Designing a minibinder against an Aminivibrio DUF1848 protein

The target is a DUF1848 domain-containing protein from Aminivibrio, and the sequence used may be just one domain of it.

Target sequence: MIVSASRRTDIPAFYAPWLERRLEDGFVLVRNPRNPAQVRRISLAPDDVDCFVFWTKDARPLSGLLDRLDGAGYPYYFQWTVTPYGSGLEPGIAPKEEILAAFRALAGRLGSHRVVWRYDPVIVSEQYPAERHREEFSRMCRFLEGSTERCVLSFVDIYRKNRGRGFREASPEIMHGLVRSFAGSAAGRGISLHTCCEAEDFGGEGIPRGACVDRTLAERIAGHPLDAGKDRNQRPLCGCAASADIGAYDTCPAGCLYCYAVRDLRTAEANRARHDPDSPFLVP

The site is made mostly of loops, with a little strand, and is rich in arginine. The binder is an acidic, helical protein of 94 residues.

Starting binder: MDFIEFIVENPDDMDAIEEYFKKLFLEFLEERGEDDDVEEDIEYFMEQIEYFLENNPDPDDFYWSFDEKSDQEHNPDKDEILSEFFRFVIRLAQ

Predicted structure:
Amino acid sequence: MIVSASRRTDIPAFYAPWLERRLEDGFVLVRNPRNPAQVRRISLAPDDVDCFVFWTKDARPLSGLLDRLDGAGYPYYFQWTVTPYGSGLEPGIAPKEEILAAFRALAGRLGSHRVVWRYDPVIVSEQYPAERHREEFSRMCRFLEGSTERCVLSFVDIYRKNRGRGFREASPEIMHGLVRSFAGSAAGRGISLHTCCEAEDFGGEGIPRGACVDRTLAERIAGHPLDAGKDRNQRPLCGCAASADIGAYDTCPAGCLYCYAVRDLRTAEANRARHDPDSPFLVP
Amino acid sequence: MDFIEFIVENPDDMDAIEEYFKKLFLEFLEERGEDDDVEEDIEYFMEQIEYFLENNPDPDDFYWSFDEKSDQEHNPDKDEILSEFFRFVIRLAQ
């Protein structure tokens, strides 16, 4: 089983002690977010975890656990989000100089193939116009050269819950212009660009659609095939690997204004107050 | 009869499934109030049911099937309406 930790909340940045306890106990309990009466037990035994996929904006709090993961033989890689946004959009995230330095340090330890850079989401605004994104992305490419082999791009979508926060959809023309500029900045630096779950097609700019959870990368890190047969999670039009996400919605304390996974700050505060690092549930 | 049991017991009758779903969804909307995109929401939900039925359906996996697909698509507006509807369906089953 591929285990995601987590698209729903930043476990590496904020819940590393809880994950450590889950690894010691060898399992986690996950409530279905749509039916809380349904509980799934996910084994975290080394033989049952094909690969961890860590989703984070700051992996530093997890660093103390990596020796344990390596010693037990767990394959893993990071999806590490680094955007140009300051405290106005990312109030709970450390300064970018620290984050970029921490990214490079992790990649130096693990190898550049095991730390995937996410420039996600791209938000075009008065504070972050297309020109600023071109400059910031180019600077980050120069800084992260040799520290990552892949950058995943995503543009912010406007929904009812984020419409009142001053976000705007970029026109297709602006999106394609940015993607061409980003491709130029990444060229010759060993960084391939991908999209994930984007409605707009950037194949004309040479940017393929990627999988949300990449089985090929997980197999490369594990050193063997993870699944040779068809299962219910394989679809004819999608090469995405099935994964079990061990996080919970409405628990991330980062406060990112664009966050899909935290709908209401008061609910998130209540859930965090109930969090017990020794519980098999992230929120009991 | 439970809606999920009906879907699993009648997997080849998408017209009956859609009729049952529409009846429940309209009852839900009477309680909830407004939905700006009723037809689009119905189409989206029916796509999710088709996905569930194609993947060796088990009634216990129904809500997990929606959770997996929702994570892949990242559509917060559809996720909100679906979550509210499922809370309604679960409440009726109690």

The binder faces the site mainly with helices 4 and 5, which lie against target residues such as R8, the stretch from N32 to N35, Y159 and Y260. Every structure and outcome here comes from computation, and none from measurement. Each mutant is built on, and compared with, the template, meaning the best design so far. Changes always refer to binder residues.

1. I90E changes a helix 5 isoleucine that packs against target N35. The binder with I90E is predicted to be a weaker hit than the template. It has no reliable pose, so its new contacts are unknown. Since the change comes alone, a fair inference is that this spot prefers nonpolar packing to a charge. The starting design remains the template.

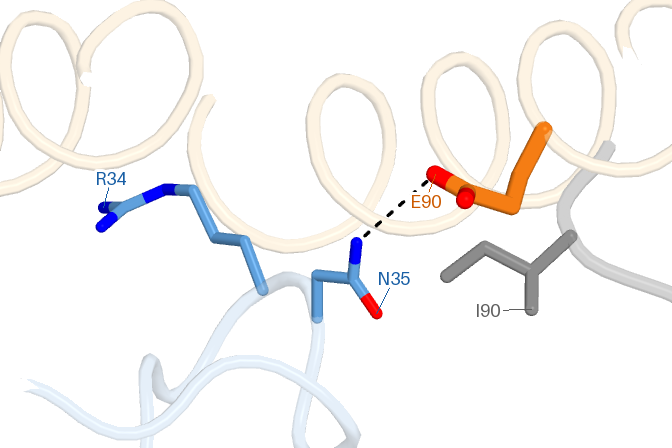
I90E near target R34 and N35, with the old side chain gray, the new one orange and target residues blue. Dashes in these pictures mark polar contacts in a single prediction; the text follows the consensus of the predictions, so the two can differ.

2. D61P/E68L/Q72T alters helix 4. Binder D61 grazes target R40 and R232, E68 forms a salt bridge with target R232, and Q72 brushes target R7, C197 and R235. Under these changes, predicted affinity goes down. The mutant cannot be placed with confidence and is set aside. Removing two acids beside arginines may hurt, as may a proline in the helix, but the effects cannot be separated.

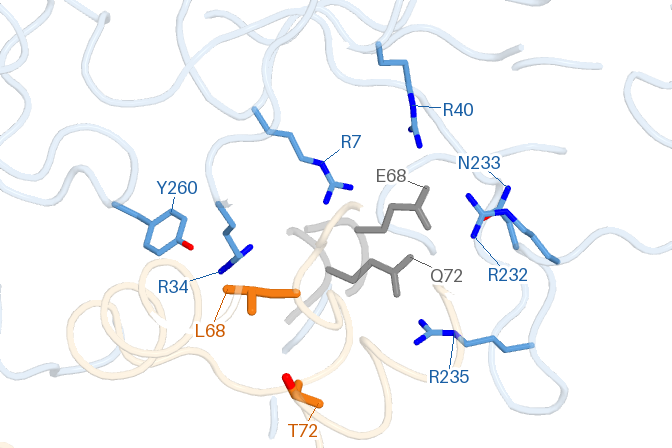
Q72T and E68L, overlaid on the template's pose, with target R7, R40, R232 and R235.

3. D36E/W64T/D77I begins with a loop aspartate that grazes target R160. Binder W64, in helix 4, lies against target V30, N32, Q38 and R40. Binder D77, in helix 5, packs on target Y159 and R160 and hydrogen bonds to the R160 backbone. Computationally, this mutant binds less well than the template. No trustworthy pose emerges, and the template stays. Threonine covers much less surface than tryptophan, and an isoleucine side chain cannot hydrogen bond, so either could be responsible.

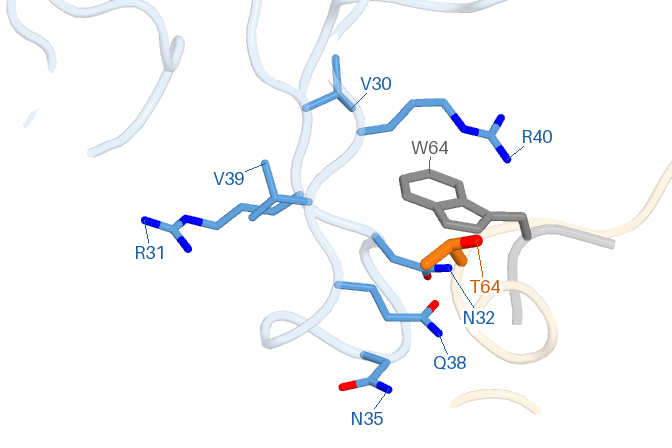
W64T, overlaid on the template's pose, with target V30, N32, Q38 and R40.

4. F66E/S70W/P76D changes two helix 4 residues beside target R34: F66 touches it lightly and S70 hydrogen bonds to it. Binder P76, in helix 5, rests against target Y159 and Y260. The mutant is a weaker predicted hit than the template. Its placement is uncertain, and it is dropped. Tryptophan may be too bulky at position 70, and aspartate is probably a poor substitute for a proline stacked against aromatic rings.

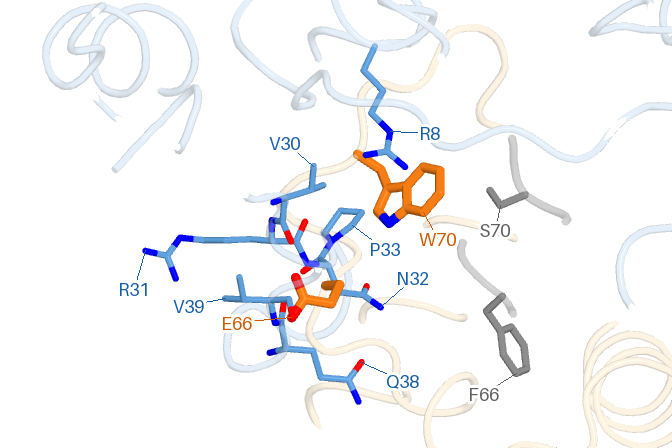
S70W and F66E, overlaid on the template's pose, with target R8, N32 and P33.

5. D36E/S70A/H74P revisits binder D36, at the edge of target R160, and S70, with its hydrogen bond to target R34. It also replaces loop residue H74, which makes a backbone hydrogen bond with target Y159. Predicted affinity goes up, and this mutant becomes the template. Binder P74 now packs on target Y260, while E36 and A70 only skim the old partners and Y51 loses its packing on target R235. Proline may help by stiffening the loop against the tyrosine ring, though it is not tested alone. The serine hydrogen bond appears dispensable, and D36E now looks an unlikely culprit in mutant 3.

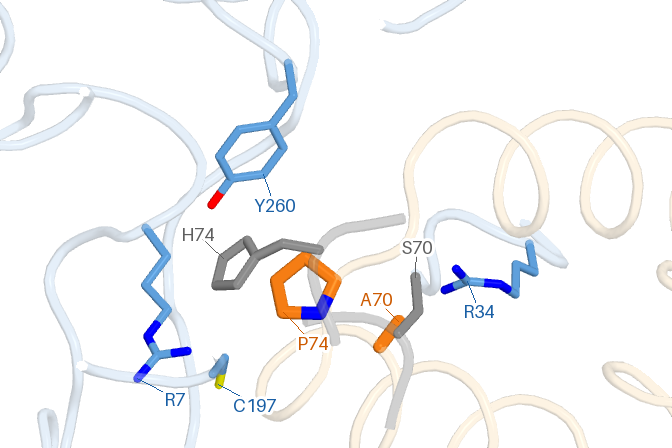
H74P and S70A with target R7, R34, C197 and Y260.

6. Y51W/N55Q/R87H changes two helix 3 residues and one in helix 5. Binder Y51 grazes target N233, N55 brushes target D231 through Q234, and R87 has no lasting contact. In the model, this mutant binds more favorably than the template, and replaces it. Binder W51 and K69 pack on target R235, Q55 packs on target R232, and H87 just reaches target R34 and P36. The larger helix 3 side chains, or the removal of an arginine facing a basic surface, may outweigh two drawbacks: the charge of binder K69 sits near target R235, and binder D79 loses its salt bridge to target R34.

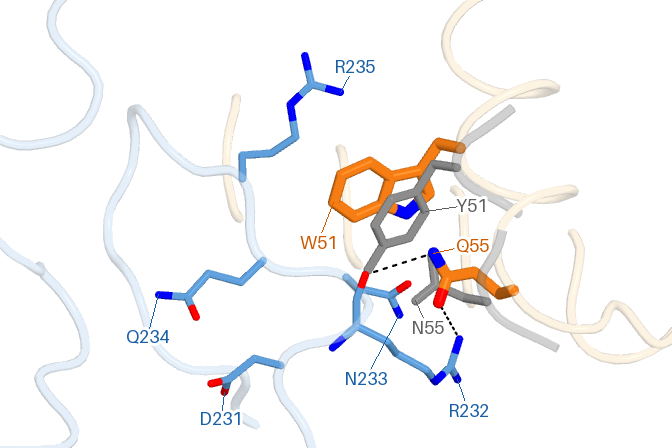
N55Q and Y51W with target D231 through R235.

7. F66L/D67E/S83D centers on target R34. Binder F66 now packs against it, and S83, in helix 5, hydrogen bonds to it. Binder D67, in helix 4, forms a salt bridge with target R8 and packs on target P33. This mutant is predicted to be a weaker hit, so the template stays. Yet binder E67, D79 and D83 all gain salt bridges to target R34, and D83 also pairs with target R263. Meanwhile binder L66 only grazes that R34, and F86 stops packing on it, though L82 starts to. Perhaps aromatic cover for this arginine is worth more than extra charge pairs.

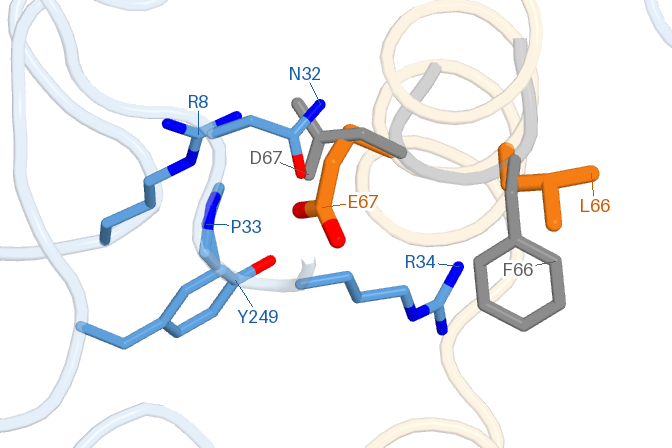
D67E and F66L with target R8, P33, R34 and Y249.

8. L24T/E73N/S83T changes a helix 2 leucine with no steady target contact, a loop glutamate that packs on target R235, and the serine bonded to target R34. Under these changes, computed affinity rises, and all three are carried forward. Binder T83 keeps the hydrogen bond and adds packing on target R34. Binder D67 also packs there, and H87 bonds to the backbone of target P33. Elsewhere, binder N73 merely brushes target L237, T24 stays out of contact, and W51 no longer packs on target R235. A snugger fit around target R34 is a plausible reason, and would agree with mutant 7.

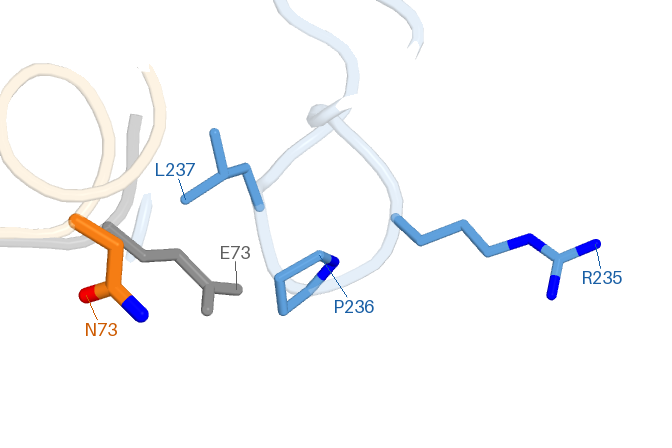
E73N with target R235, P236 and L237.

9. W51N/W64Y/D77V replaces binder W51, now against target N233, and W64, which spans target N32 and Q38 through R40 and hydrogen bonds to Q38. It also replaces binder D77, still bonded to the backbone of target R160. Computationally, the mutant binds far less well than the template. It finds no dependable pose and is discarded. As in mutant 3, positions 64 and 77 change together, so at least one probably matters, although losing W51 could contribute.

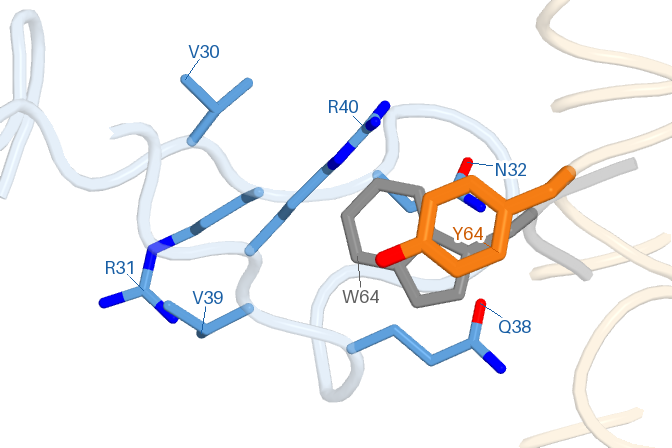
W64Y with target V30, N32, Q38, V39 and R40.

10. E68P/D71P/F86Y changes two helix 4 acids. Binder E68 now pairs with target R40, and D71 pairs with target R8 while lying near the like-charged target D245. Binder F86, in helix 5, lightly touches target R34. The mutant is predicted to be a much weaker hit than the template. Its pose is unresolved, and it is not kept. Two prolines probably distort the helix, besides removing the acids that meet these arginines.

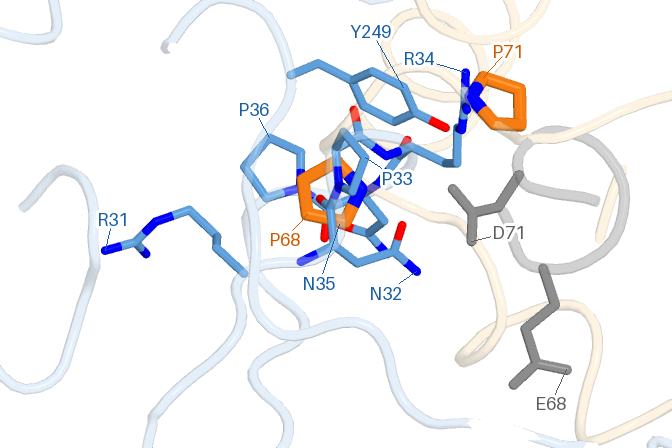
D71P and E68P, overlaid on the template's pose, with target P33, R34 and Y249.

11. Y63W/E68I/P74A replaces a helix 4 tyrosine that packs on target R34, N35 and Q38 and makes a backbone hydrogen bond with target N32. It also changes binder E68, paired with target R40, and P74, against target Y260. Predicted affinity falls sharply. No convincing pose is found, and the template is unchanged. Tryptophan may crowd the tyrosine's niche, or alanine may loosen the loop, but neither is separated from the loss of the acid.

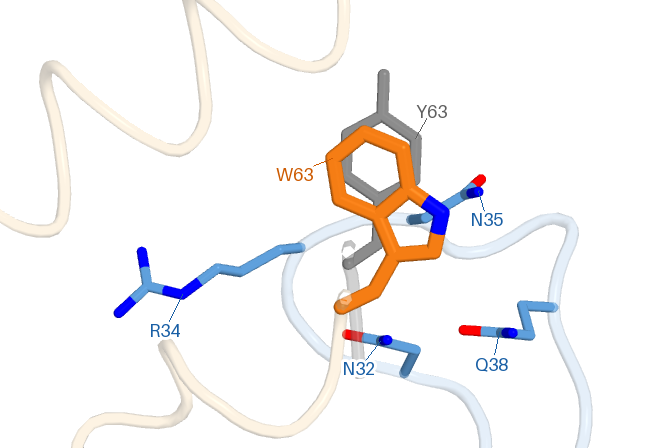
Y63W with target N32, R34, N35 and Q38.

12. Q72R changes a helix 4 glutamine that now packs on target L237. In the model, this mutant binds far less favorably than the template, which stays. Binder R72 packs on target Q234 instead, D67 loses its packing on target R34, and W64 gains contact with target V30. These modest shifts do not explain so large a drop. The long, positive side chain may simply be unwelcome near so many target arginines.

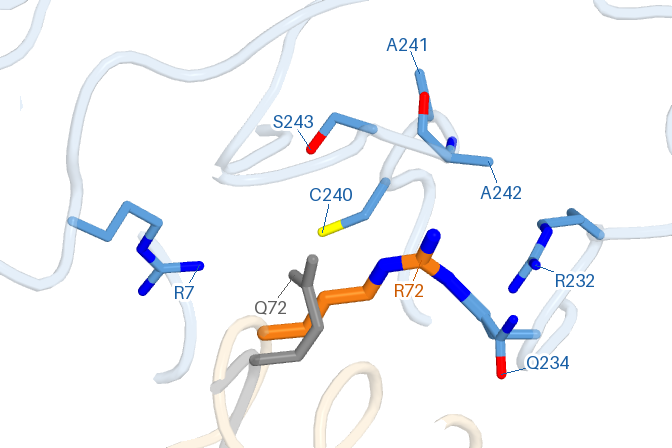
Q72R with target R7, R232, Q234 and C240.

13. E68Q/D77F/E80F removes three acids. Binder E68 pairs with target R40, D77 sits against target Y159 and R160, and E80, in helix 5, just reaches target R263. The mutant is a much weaker predicted hit than the template. It cannot be positioned reliably and is left behind. A likely reason is that the binder loses negative charge opposite a basic site, along with the hydrogen bond from D77.

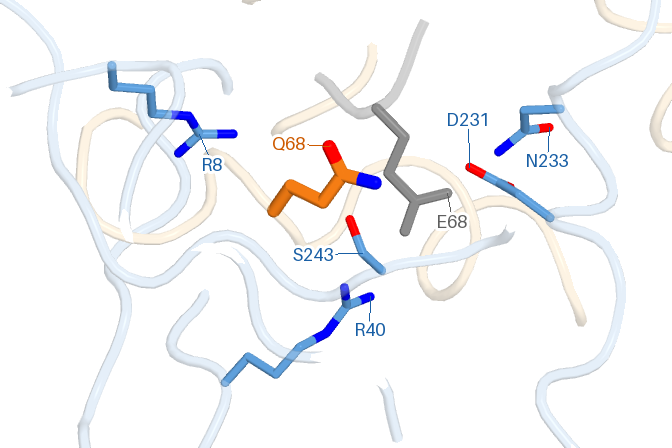
E68Q, overlaid on the template's pose, with target R8, R40 and N233.

14. Q48F changes a helix 3 glutamine that has no lasting contact with the target. Under Q48F, predicted affinity goes up, and the mutant becomes the template. Binder F48 makes no steady target contact either. Binder D60 even loses a backbone hydrogen bond with target Q38, and E68 loses its salt bridge to target R40. The contacts do not explain the gain, which might come from packing within the binder.

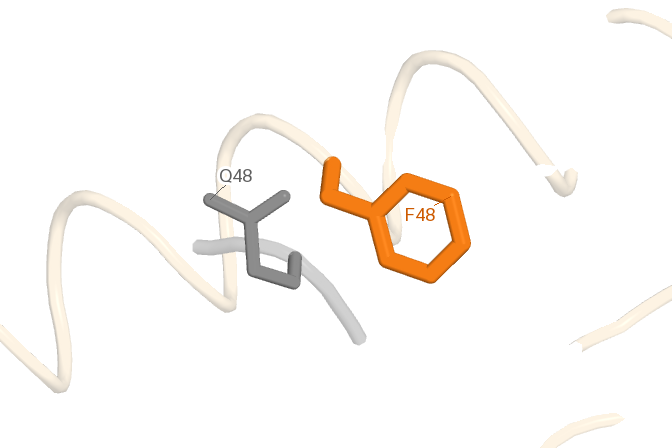
Q48F, with no target residue close enough to be drawn.

The best design overall is mutant 14, which carries L24T/D36E/Q48F/Y51W/N55Q/S70A/E73N/H74P/S83T/R87H. It is predicted to bind far better than the starting design, and its interface is modelled with confidence.

Final binder: MDFIEFIVENPDDMDAIEEYFKKTFLEFLEERGEDEDVEEDIEYFMEFIEWFLEQNPDPDDFYWSFDEKADQNPNPDKDEILTEFFHFVIRLAQ

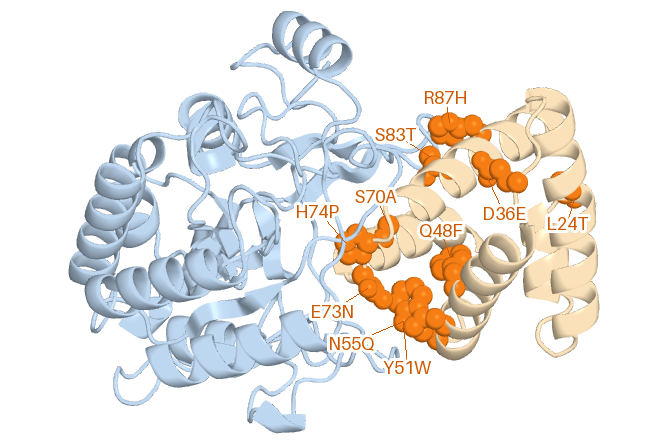
The whole final complex, with the target pale blue, the binder pale orange and side chains that differ from the start as orange spheres.

The predictions favor a binder that fits closely around target R34 and its loop, using aromatic Y63 and F66, acidic D67, small polar T83, H87 for backbone hydrogen bonds, and nonpolar I90 against target N35. Next to these, the broad ring of binder W64 covers target V30, N32 and Q38 through R40. Binder prolines 74 and 76 meet target Y260, with P76 also on target Y159. Acids complete the interface: binder D67 and D71 pair with target R8, D77 bonds to the backbone of target R160, and E80 and E84 pair with target R263.

The predictions disfavor glutamate at binder position 90 and arginine at 72, each tested alone. With less certainty, because the changes come in groups, they argue against prolines in helix 4, bulk at 70, shrinking W64, and replacing D77 or E68, although the E68 salt bridge itself appears dispensable. Extra salt bridges do not guarantee a better prediction, so acids seem most useful where they leave the packing around target R34 intact.